# Design review: a minibinder against 3-deoxy-D-manno-octulosonate 8-phosphate phosphatase

A loop arginine is the landmark of this site on the bacterial enzyme 3-deoxy-D-manno-octulosonate 8-phosphate phosphatase. The starting binder, a three-helix protein of 69 residues, meets it with a salt bridge, a hydrogen bond and an aromatic ring. All structures and outcomes here are computed predictions, not laboratory measurements.

Target sequence: MPMTMQLPFPDLSRIRLLLVDVDGVLTDGGLYYFAEQDFALRFHVRDGLGLRRAVEAGIIGGVVSGRSSPQVRRRAEELGLEEIHLAVRDKGAVVREILERREIAGEQACFIGDDVVDLPAMALVGLPVAVADAVTEVRRAARLVTRASGGQGAVREVIDLLLAERRNADHPRESQP

Starting binder: QTEEELAAELYAEYYSFLSEFYDLREELGDPDFSLTSYFNSLSEEEQEEYASVMADFYEALEKKAAELQ

Backbone model:
């Protein structure tokens, strides 16, 4: 029997699906209200490049948001995210549907969240992630907590780790100090 | 020891492992340095210790996830 051949943490190289919350994850949770128009959202450009790199590497990307906004749809589409779910009332139900439809095991999926409404979605994936400024209950439910806060590059940080693990799995490195 | 206290202890131990990984990754400046690379760089004794802590932590997370069903 191989001793300790199974890694004691999620196998990030197996992630095929990356789903993220928007408010508080792709953004810092802030809304810029205007007197006569819809609000504005601020997205971090490093998250954008990260998501594009993940998609180019063959990871299916998506957003799962309780908010309906044309800004989110536009951002998700320009980044090549295939799963765009807005105005979601039950994030767990949406994630379950995605996993079933795509025939992806939960262990191959990552969900990045920040608040308690994300917990049902996080419970369905093998890599539940909390951003640094997520509420305590969400951080305690995560297998990975970012150092960056929502809207400050947290999604990019996760993607860089996913891609590093993929490269390591394809070209195993020797020992590292 | 209460279940909440045990969960907090497991949480702290797991995030100590993550904190050390993040610090070393930043120090090395190597974009390909990964959780697997970090784990493989540890002594066998450290690997066994972290594997035990992480198995307990993972079990606690699965119990929590099942409660959300």
């Amino acid at each position: 029997m191989p001793m300790t051949m199974q890694l004691p943490f999620p196998d990030l190289s197996r992630i095929r699906l990356l789903l993220v919350d928007v408010d508080g994850v792709l953004t810092d949770g802030g809304l810029y209200y205007f007197a006569e128009q819809d609000f504005a959202l601020r997205f971090h450009v490093r998250d954008g490049l990260g998501l594009r790199r993940a998609v180019e590497a063959g990871i299916i990307g998506g957003v799962v948001s309780g908010r309906s906004s044309p800004q989110v749809r536009r951002r998700a589409e320009e980044l090549g995210l295939e799963e765009i779910h807005l105005a979601v009332r039950d994030k767990g139900a949406v994630v379950r549907e995605i996993l079933e439809r795509r025939e992806i095991a939960g262990e191959q999926a990552c969900f990045i969240g920040d608040d308690v409404v994300d917990l049902p979605a996080m419970a369905l994936v093998g890599l539940p992630v909390a951003v640094a400024d997520a509420v305590t209950e969400v951080r305690r439910a995560a297998r990975l907590v970012t150092r960056a806060s929502g809207g400050q590059g947290a999604v990019r940080e996760v993607i860089d780790l996913l891609l590093a693990e993929r490269r390591n799995a394809d070209h195993p490195r020797e020992s590292q100090p | 020891q209460t279940e909440e206290e045990l969960a907090a202890e497991l949480y702290a131990e797991y995030y100590s492992f993550l904190s050390e990984f993040y610090d070393l990754r930043e120090e090395l400046g190597d974009p390909d340095f990964s959780l697997t690379s970090y784990f493989n760089s540890l002594s066998e004794e450290e690997q066994e210790e972290y594997a035990s802590v992480m198995a307990d932590f993972y079990e606690a997370l699965e119990k929590k996830a099942a409660e959300l069903q």

That arginine is target Arg147. Edited residues always belong to the binder, and residues given three-letter names belong to the target unless marked otherwise. Each mutant is built on and compared with the reference, the best design so far.

1. The edit is phenylalanine 39 to tryptophan, in helix 2, where the phenyl ring rests on Leu7, Pro8 and Phe9. The predicted call is greatly enhanced binding, and the mutant becomes the reference. The indole leaves Phe9, covers Met5 through Pro8 and hydrogen-bonds to the Met5 backbone. A broader ring with an NH donor probably suits this N-terminal loop.

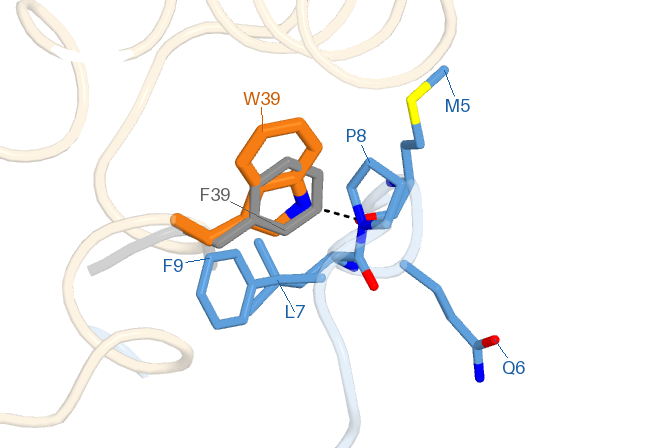
Phenylalanine 39 to tryptophan beside Met5 through Phe9, with the old side chain gray, the new one orange and target residues blue. Throughout, dashed lines are the polar contacts of just the one model drawn; the text follows the consensus of the predictions, so the two can differ.

2. This mutant combines tyrosine 22 to phenylalanine, aspartate 30 to serine, tyrosine 58 to phenylalanine and leucine 68 to arginine. The tyrosines hydrogen-bond to the backbones of Val145 and Pro8 respectively, the aspartate has no stable partner, and the leucine touches Leu119 and Ala123. As modelled, it binds about as tightly as the reference, which stays. Both backbone bonds disappear, perhaps offset by new salt bridges, including one from the arginine to Glu137.

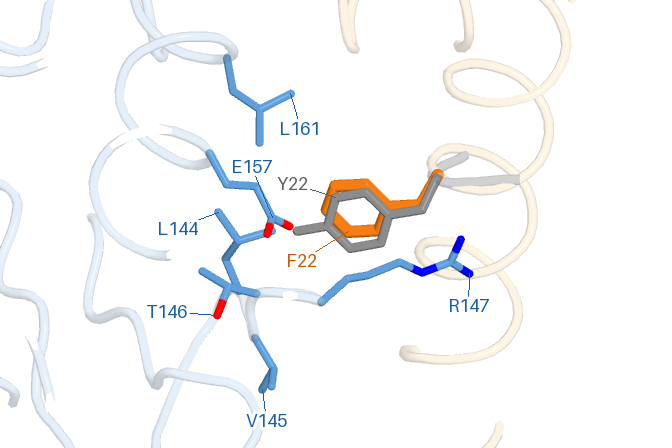
Tyrosine 22 to phenylalanine, near target Leu144, Val145 and Arg147.

3. Leucine 18 to tyrosine enlarges a helix 1 side chain that sits against Leu144. We would expect weaker binding than the reference's. The tyrosine keeps Leu144 and reaches Leu161 and Glu157, but binder Tyr22 loses its bond to the Val145 backbone. The ring may crowd its neighbours.

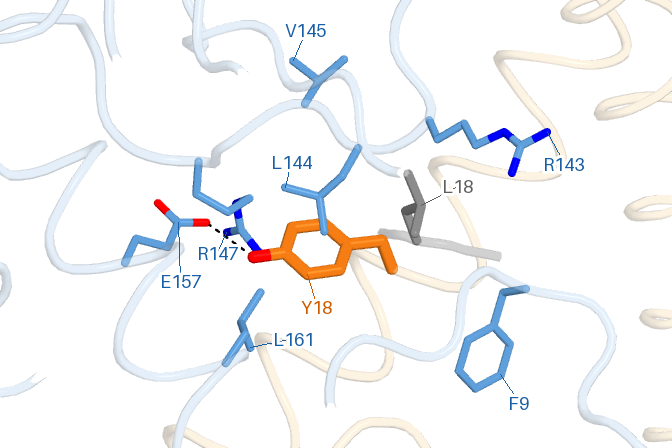
Leucine 18 to tyrosine, among target Leu144, Val145, Glu157 and Leu161.

4. The edits are tyrosine 15 to serine, serine 19 to glutamine, aspartate 23 to tyrosine and leucine 61 to tyrosine. Beforehand, position 15 covers Val145, positions 19 and 23 hold Arg147, and position 61 touches Ala141 and Arg143. The set appears, in the model, to impair binding severely. All three helix 1 positions lose steady contact, while binder Tyr61 lies on Pro128 and Ala141. Loosening helix 1 is the likely cost, though no edit is isolated.

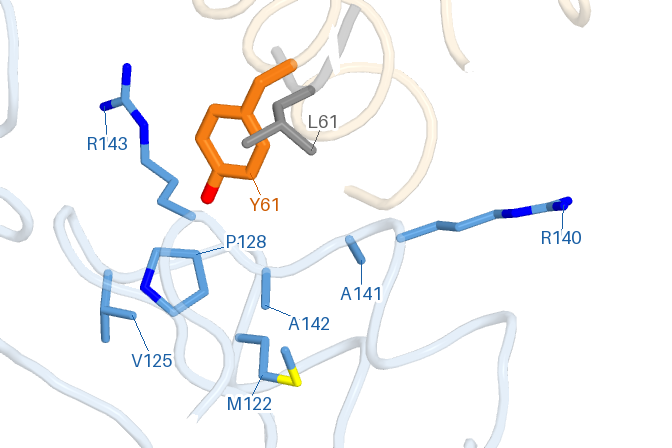
Leucine 61 to tyrosine, near target Pro128, Ala141 and Arg143.

5. Serine 19 to glutamate and tyrosine 22 to leucine, both beside Arg147, join arginine 25 to tryptophan at Leu161 and threonine 36 to lysine at Glu165. Together they are predicted to be highly detrimental to binding. Salt bridges form to Arg147 and Asp11, and the tryptophan adds Asp160, but the side-chain hydrogen bonds to Glu165 and the Val145 backbone go. These contacts do not readily explain so large a drop.

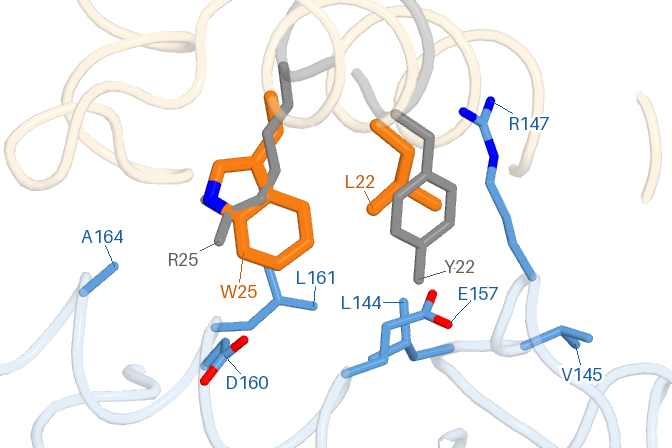
Tyrosine 22 to leucine and arginine 25 to tryptophan, near target Val145, Arg147, Asp160 and Leu161.

6. Alanine 65 to phenylalanine replaces a methyl group in helix 3 that touches Ala123. The prediction is enhanced binding, making this the new reference. The ring keeps Ala123 and adds Met122 and Ala141, plausibly burying more nonpolar surface.

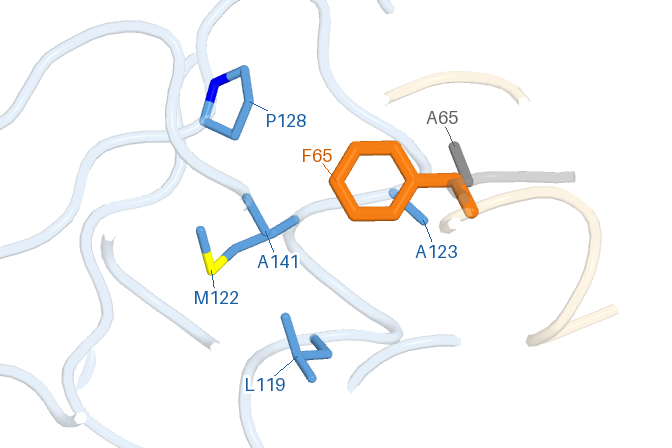
Alanine 65 to phenylalanine, near target Met122, Ala123 and Ala141.

7. Glutamate 48 to arginine reverses a helix 3 charge that only grazes Met5. The mutant is computed to bind about as tightly as the reference and is not kept. The arginine is just as peripheral, so charge here probably matters little.

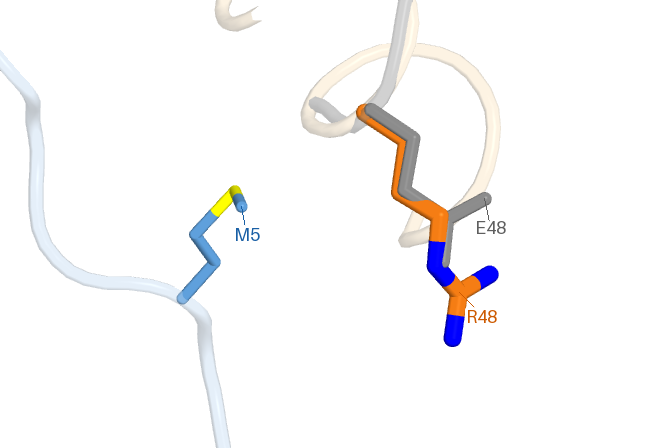
Glutamate 48 to arginine, beside target Met5.

8. Tyrosine 11 to phenylalanine is paired with tyrosine 58 to phenylalanine. The first tyrosine leans on Arg140, and the second touches Pro8 and Arg143 and bonds to the Pro8 backbone. We would expect stronger binding, and both edits enter the reference. Binder Phe11 adds Arg139 and Val145, while binder Phe58 trades Pro8 for Phe9. Better nonpolar packing may outweigh the lost bond, but neither edit is tested alone.

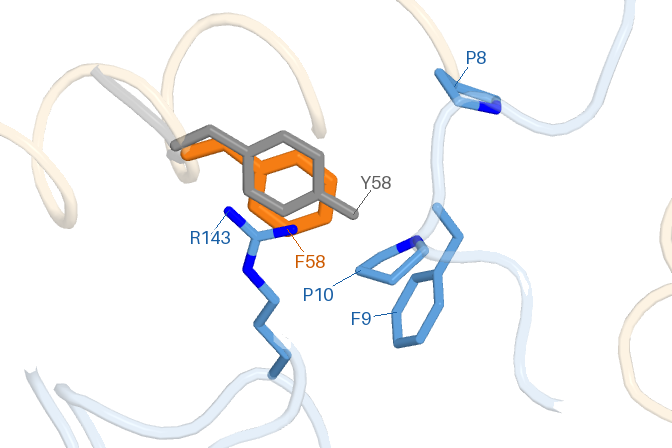
Tyrosine 58 to phenylalanine, among target Pro8, Phe9, Pro10 and Arg143.

9. Serine 37 to alanine removes a helix 2 hydroxyl bonded to Asn168. It appears to have no effect on predicted binding, so the serine stays. The alanine makes no lasting contact, suggesting that this bond is worth little.

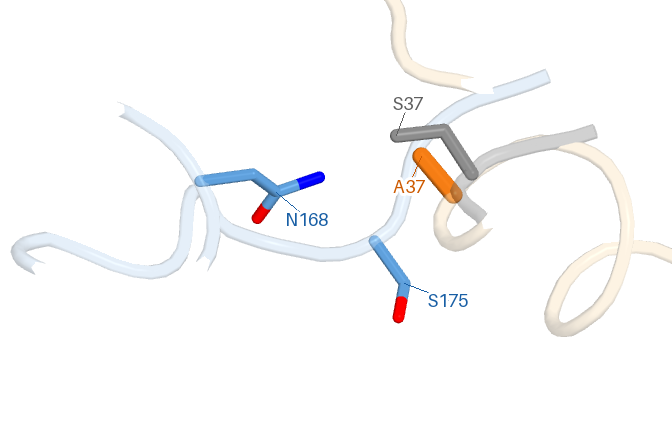
Serine 37 to alanine, near target Asn168 and Ser175.

10. The edits are aspartate 32 to methionine, methionine 54 to isoleucine, leucine 61 to valine and phenylalanine 65 to alanine. The loop aspartate pairs with Arg167. In helix 3, position 54 touches Pro8, 61 touches Ala141, and 65 spans Met122, Ala123, Pro128 and Ala141. The set is predicted to benefit binding and becomes the reference. Binder Met32 lies along Leu163, Ala164 and Arg167, positions 54 and 61 keep their partners, and the restored alanine retains only Ala123. The new hydrophobic loop contact may help offset the lost ring, though the credit belongs to the group.

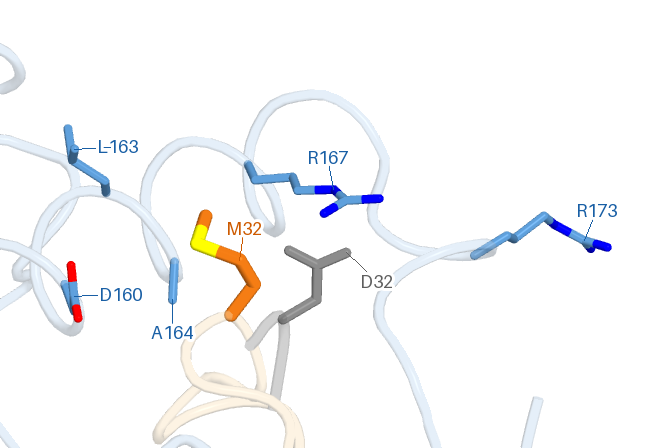
Aspartate 32 to methionine, near target Leu163, Ala164 and Arg167.

11. Serine 19 to tryptophan comes with tryptophan 39 to tyrosine. The serine now only brushes Arg147, while the indole covers Met5 through Pro8. The computed call is reduced binding. Binder Trp19 rests on Arg147, but binder Tyr39 misses Pro8 and the Met5 backbone bond. That loss is a plausible cause, given the first mutant, although position 19 may contribute.

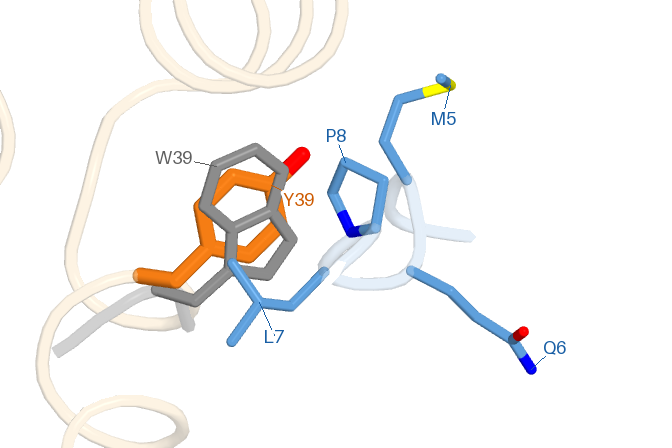
Tryptophan 39 to tyrosine, beside target Met5, Gln6, Leu7 and Pro8.

12. This mutant carries phenylalanine 11 to glutamine, tyrosine 14 to leucine, tryptophan 39 to leucine and serine 41 to valine. Position 11 touches Arg139, Arg140 and Val145, 14 holds Phe9 and Arg143, 39 covers the N-terminal loop, and 41 skims Pro177. It is modelled to bind far less tightly than the reference. No reliable placement emerges, so new contacts cannot be read. Removing three interface rings at once is the probable cause.

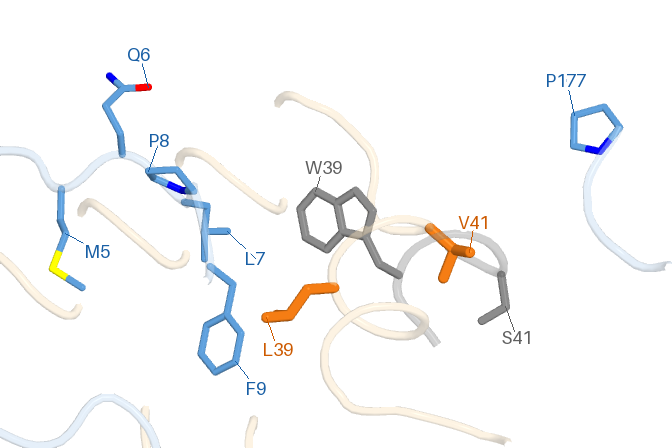
Tryptophan 39 to leucine and serine 41 to valine, with target Met5 through Phe9 and Pro177.

13. Leucine 18 to methionine offers Leu144 a flexible, unbranched neighbour in place of a branched one. We would expect weaker binding than the reference's. The methionine touches Phe9 instead, and binder Tyr15 loses Val145. Taken with the tyrosine result, this suggests that leucine's compact shape matters here.

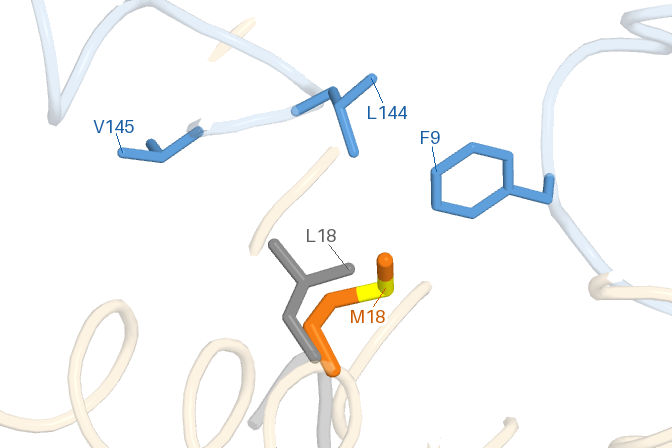
Leucine 18 to methionine, near target Phe9, Leu144 and Val145.

14. Aspartate 23 to glycine deletes a helix 1 salt bridge to Arg147. It appears to leave predicted binding unchanged, and the reference stands. The glycine hardly reaches the arginine. The bridge may add little because water competes for both charges.

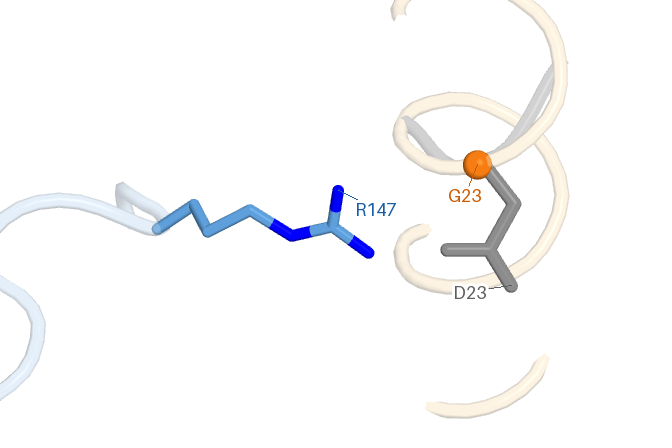
Aspartate 23 to glycine, beside target Arg147.

15. Glutamine 47 to methionine and glutamate 62 to asparagine both alter helix 3. The glutamine bonds to the Met5 backbone, and the glutamate forms a salt bridge with Arg143. The pair is predicted to be neutral for binding and is not kept. The methionine still touches Met5 and the asparagine hydrogen-bonds to Arg143, which may be adequate substitutes.

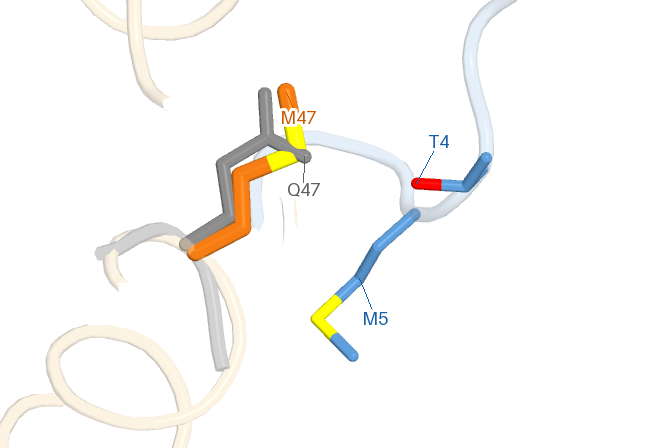
Glutamine 47 to methionine, beside target Thr4 and Met5.

16. Alanine 55 to glutamate lengthens a helix 3 residue with no regular target partner. The predicted call is no change in binding, so the alanine stays. The glutamate reaches Pro8, which probably offers its charge little.

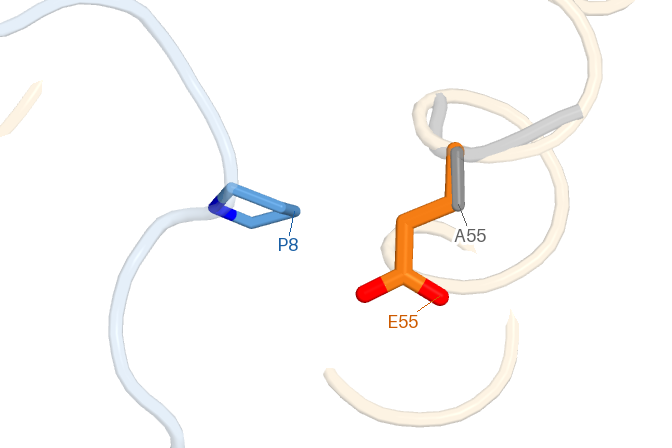
Alanine 55 to glutamate, beside target Pro8.

17. The edits are tyrosine 15 to phenylalanine, phenylalanine 21 to histidine, glutamine 47 to glutamate and glutamate 62 to aspartate. The original residues contact Val145, Leu161, Met5 and Arg143 respectively. The mutant is computed to bind far less tightly than the reference. Its position on the target is too uncertain for contacts to explain the drop. A polar histidine facing Leu161 is one possible contributor.

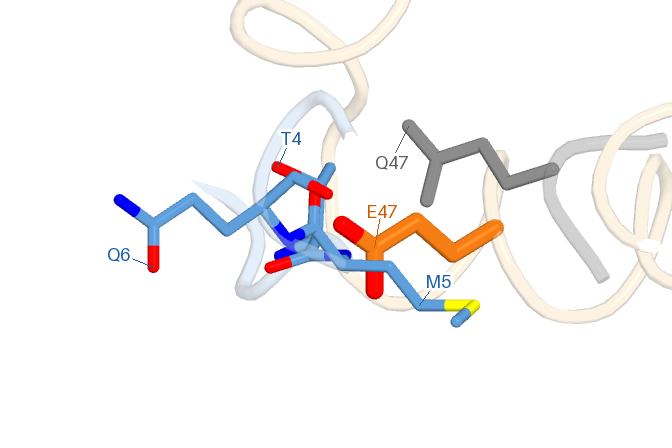
Glutamine 47 to glutamate, laid onto the earlier design's pose beside target Thr4, Met5 and Gln6.

The best design overall is mutant 10, predicted to bind far better than the start, with a confidently modelled interface. It differs from the start at binder Phe11, Met32, Trp39, Ile54, Phe58 and Val61.

Final binder: QTEEELAAELFAEYYSFLSEFYDLREELGDPMFSLTSYWNSLSEEEQEEYASVIADFFEAVEKKAAELQ

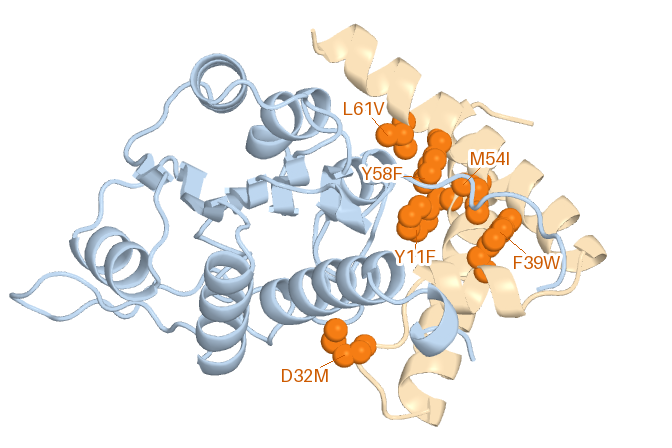
The final complex, with the target pale blue, the binder pale orange and side chains that differ from the start as orange spheres.

The predictions favor close nonpolar packing supported by hydrogen bonds to the target's backbone. The clearest preferences are tryptophan at binder position 39, covering Met5 through Pro8, and leucine at 18, against Leu144. Aromatic rings at 11, 14, 15, 21 and 58 cover Phe9, Leu161 and the stretch from Arg139 to Val145, although their support comes from combined edits. The same caution applies to methionine at 32 and the branched side chains at 54 and 61. Phenylalanine at 65 helps on its own, but the best design does without it.

Polar contacts at 23 and 37 look individually dispensable, and the charge edits at 48 and 55 bring no predicted gain. The predictions argue against tyrosine or methionine at 18, against stripping several rings or helix 1 contacts together, and against relying on extra salt bridges to Arg147 to make up for such losses.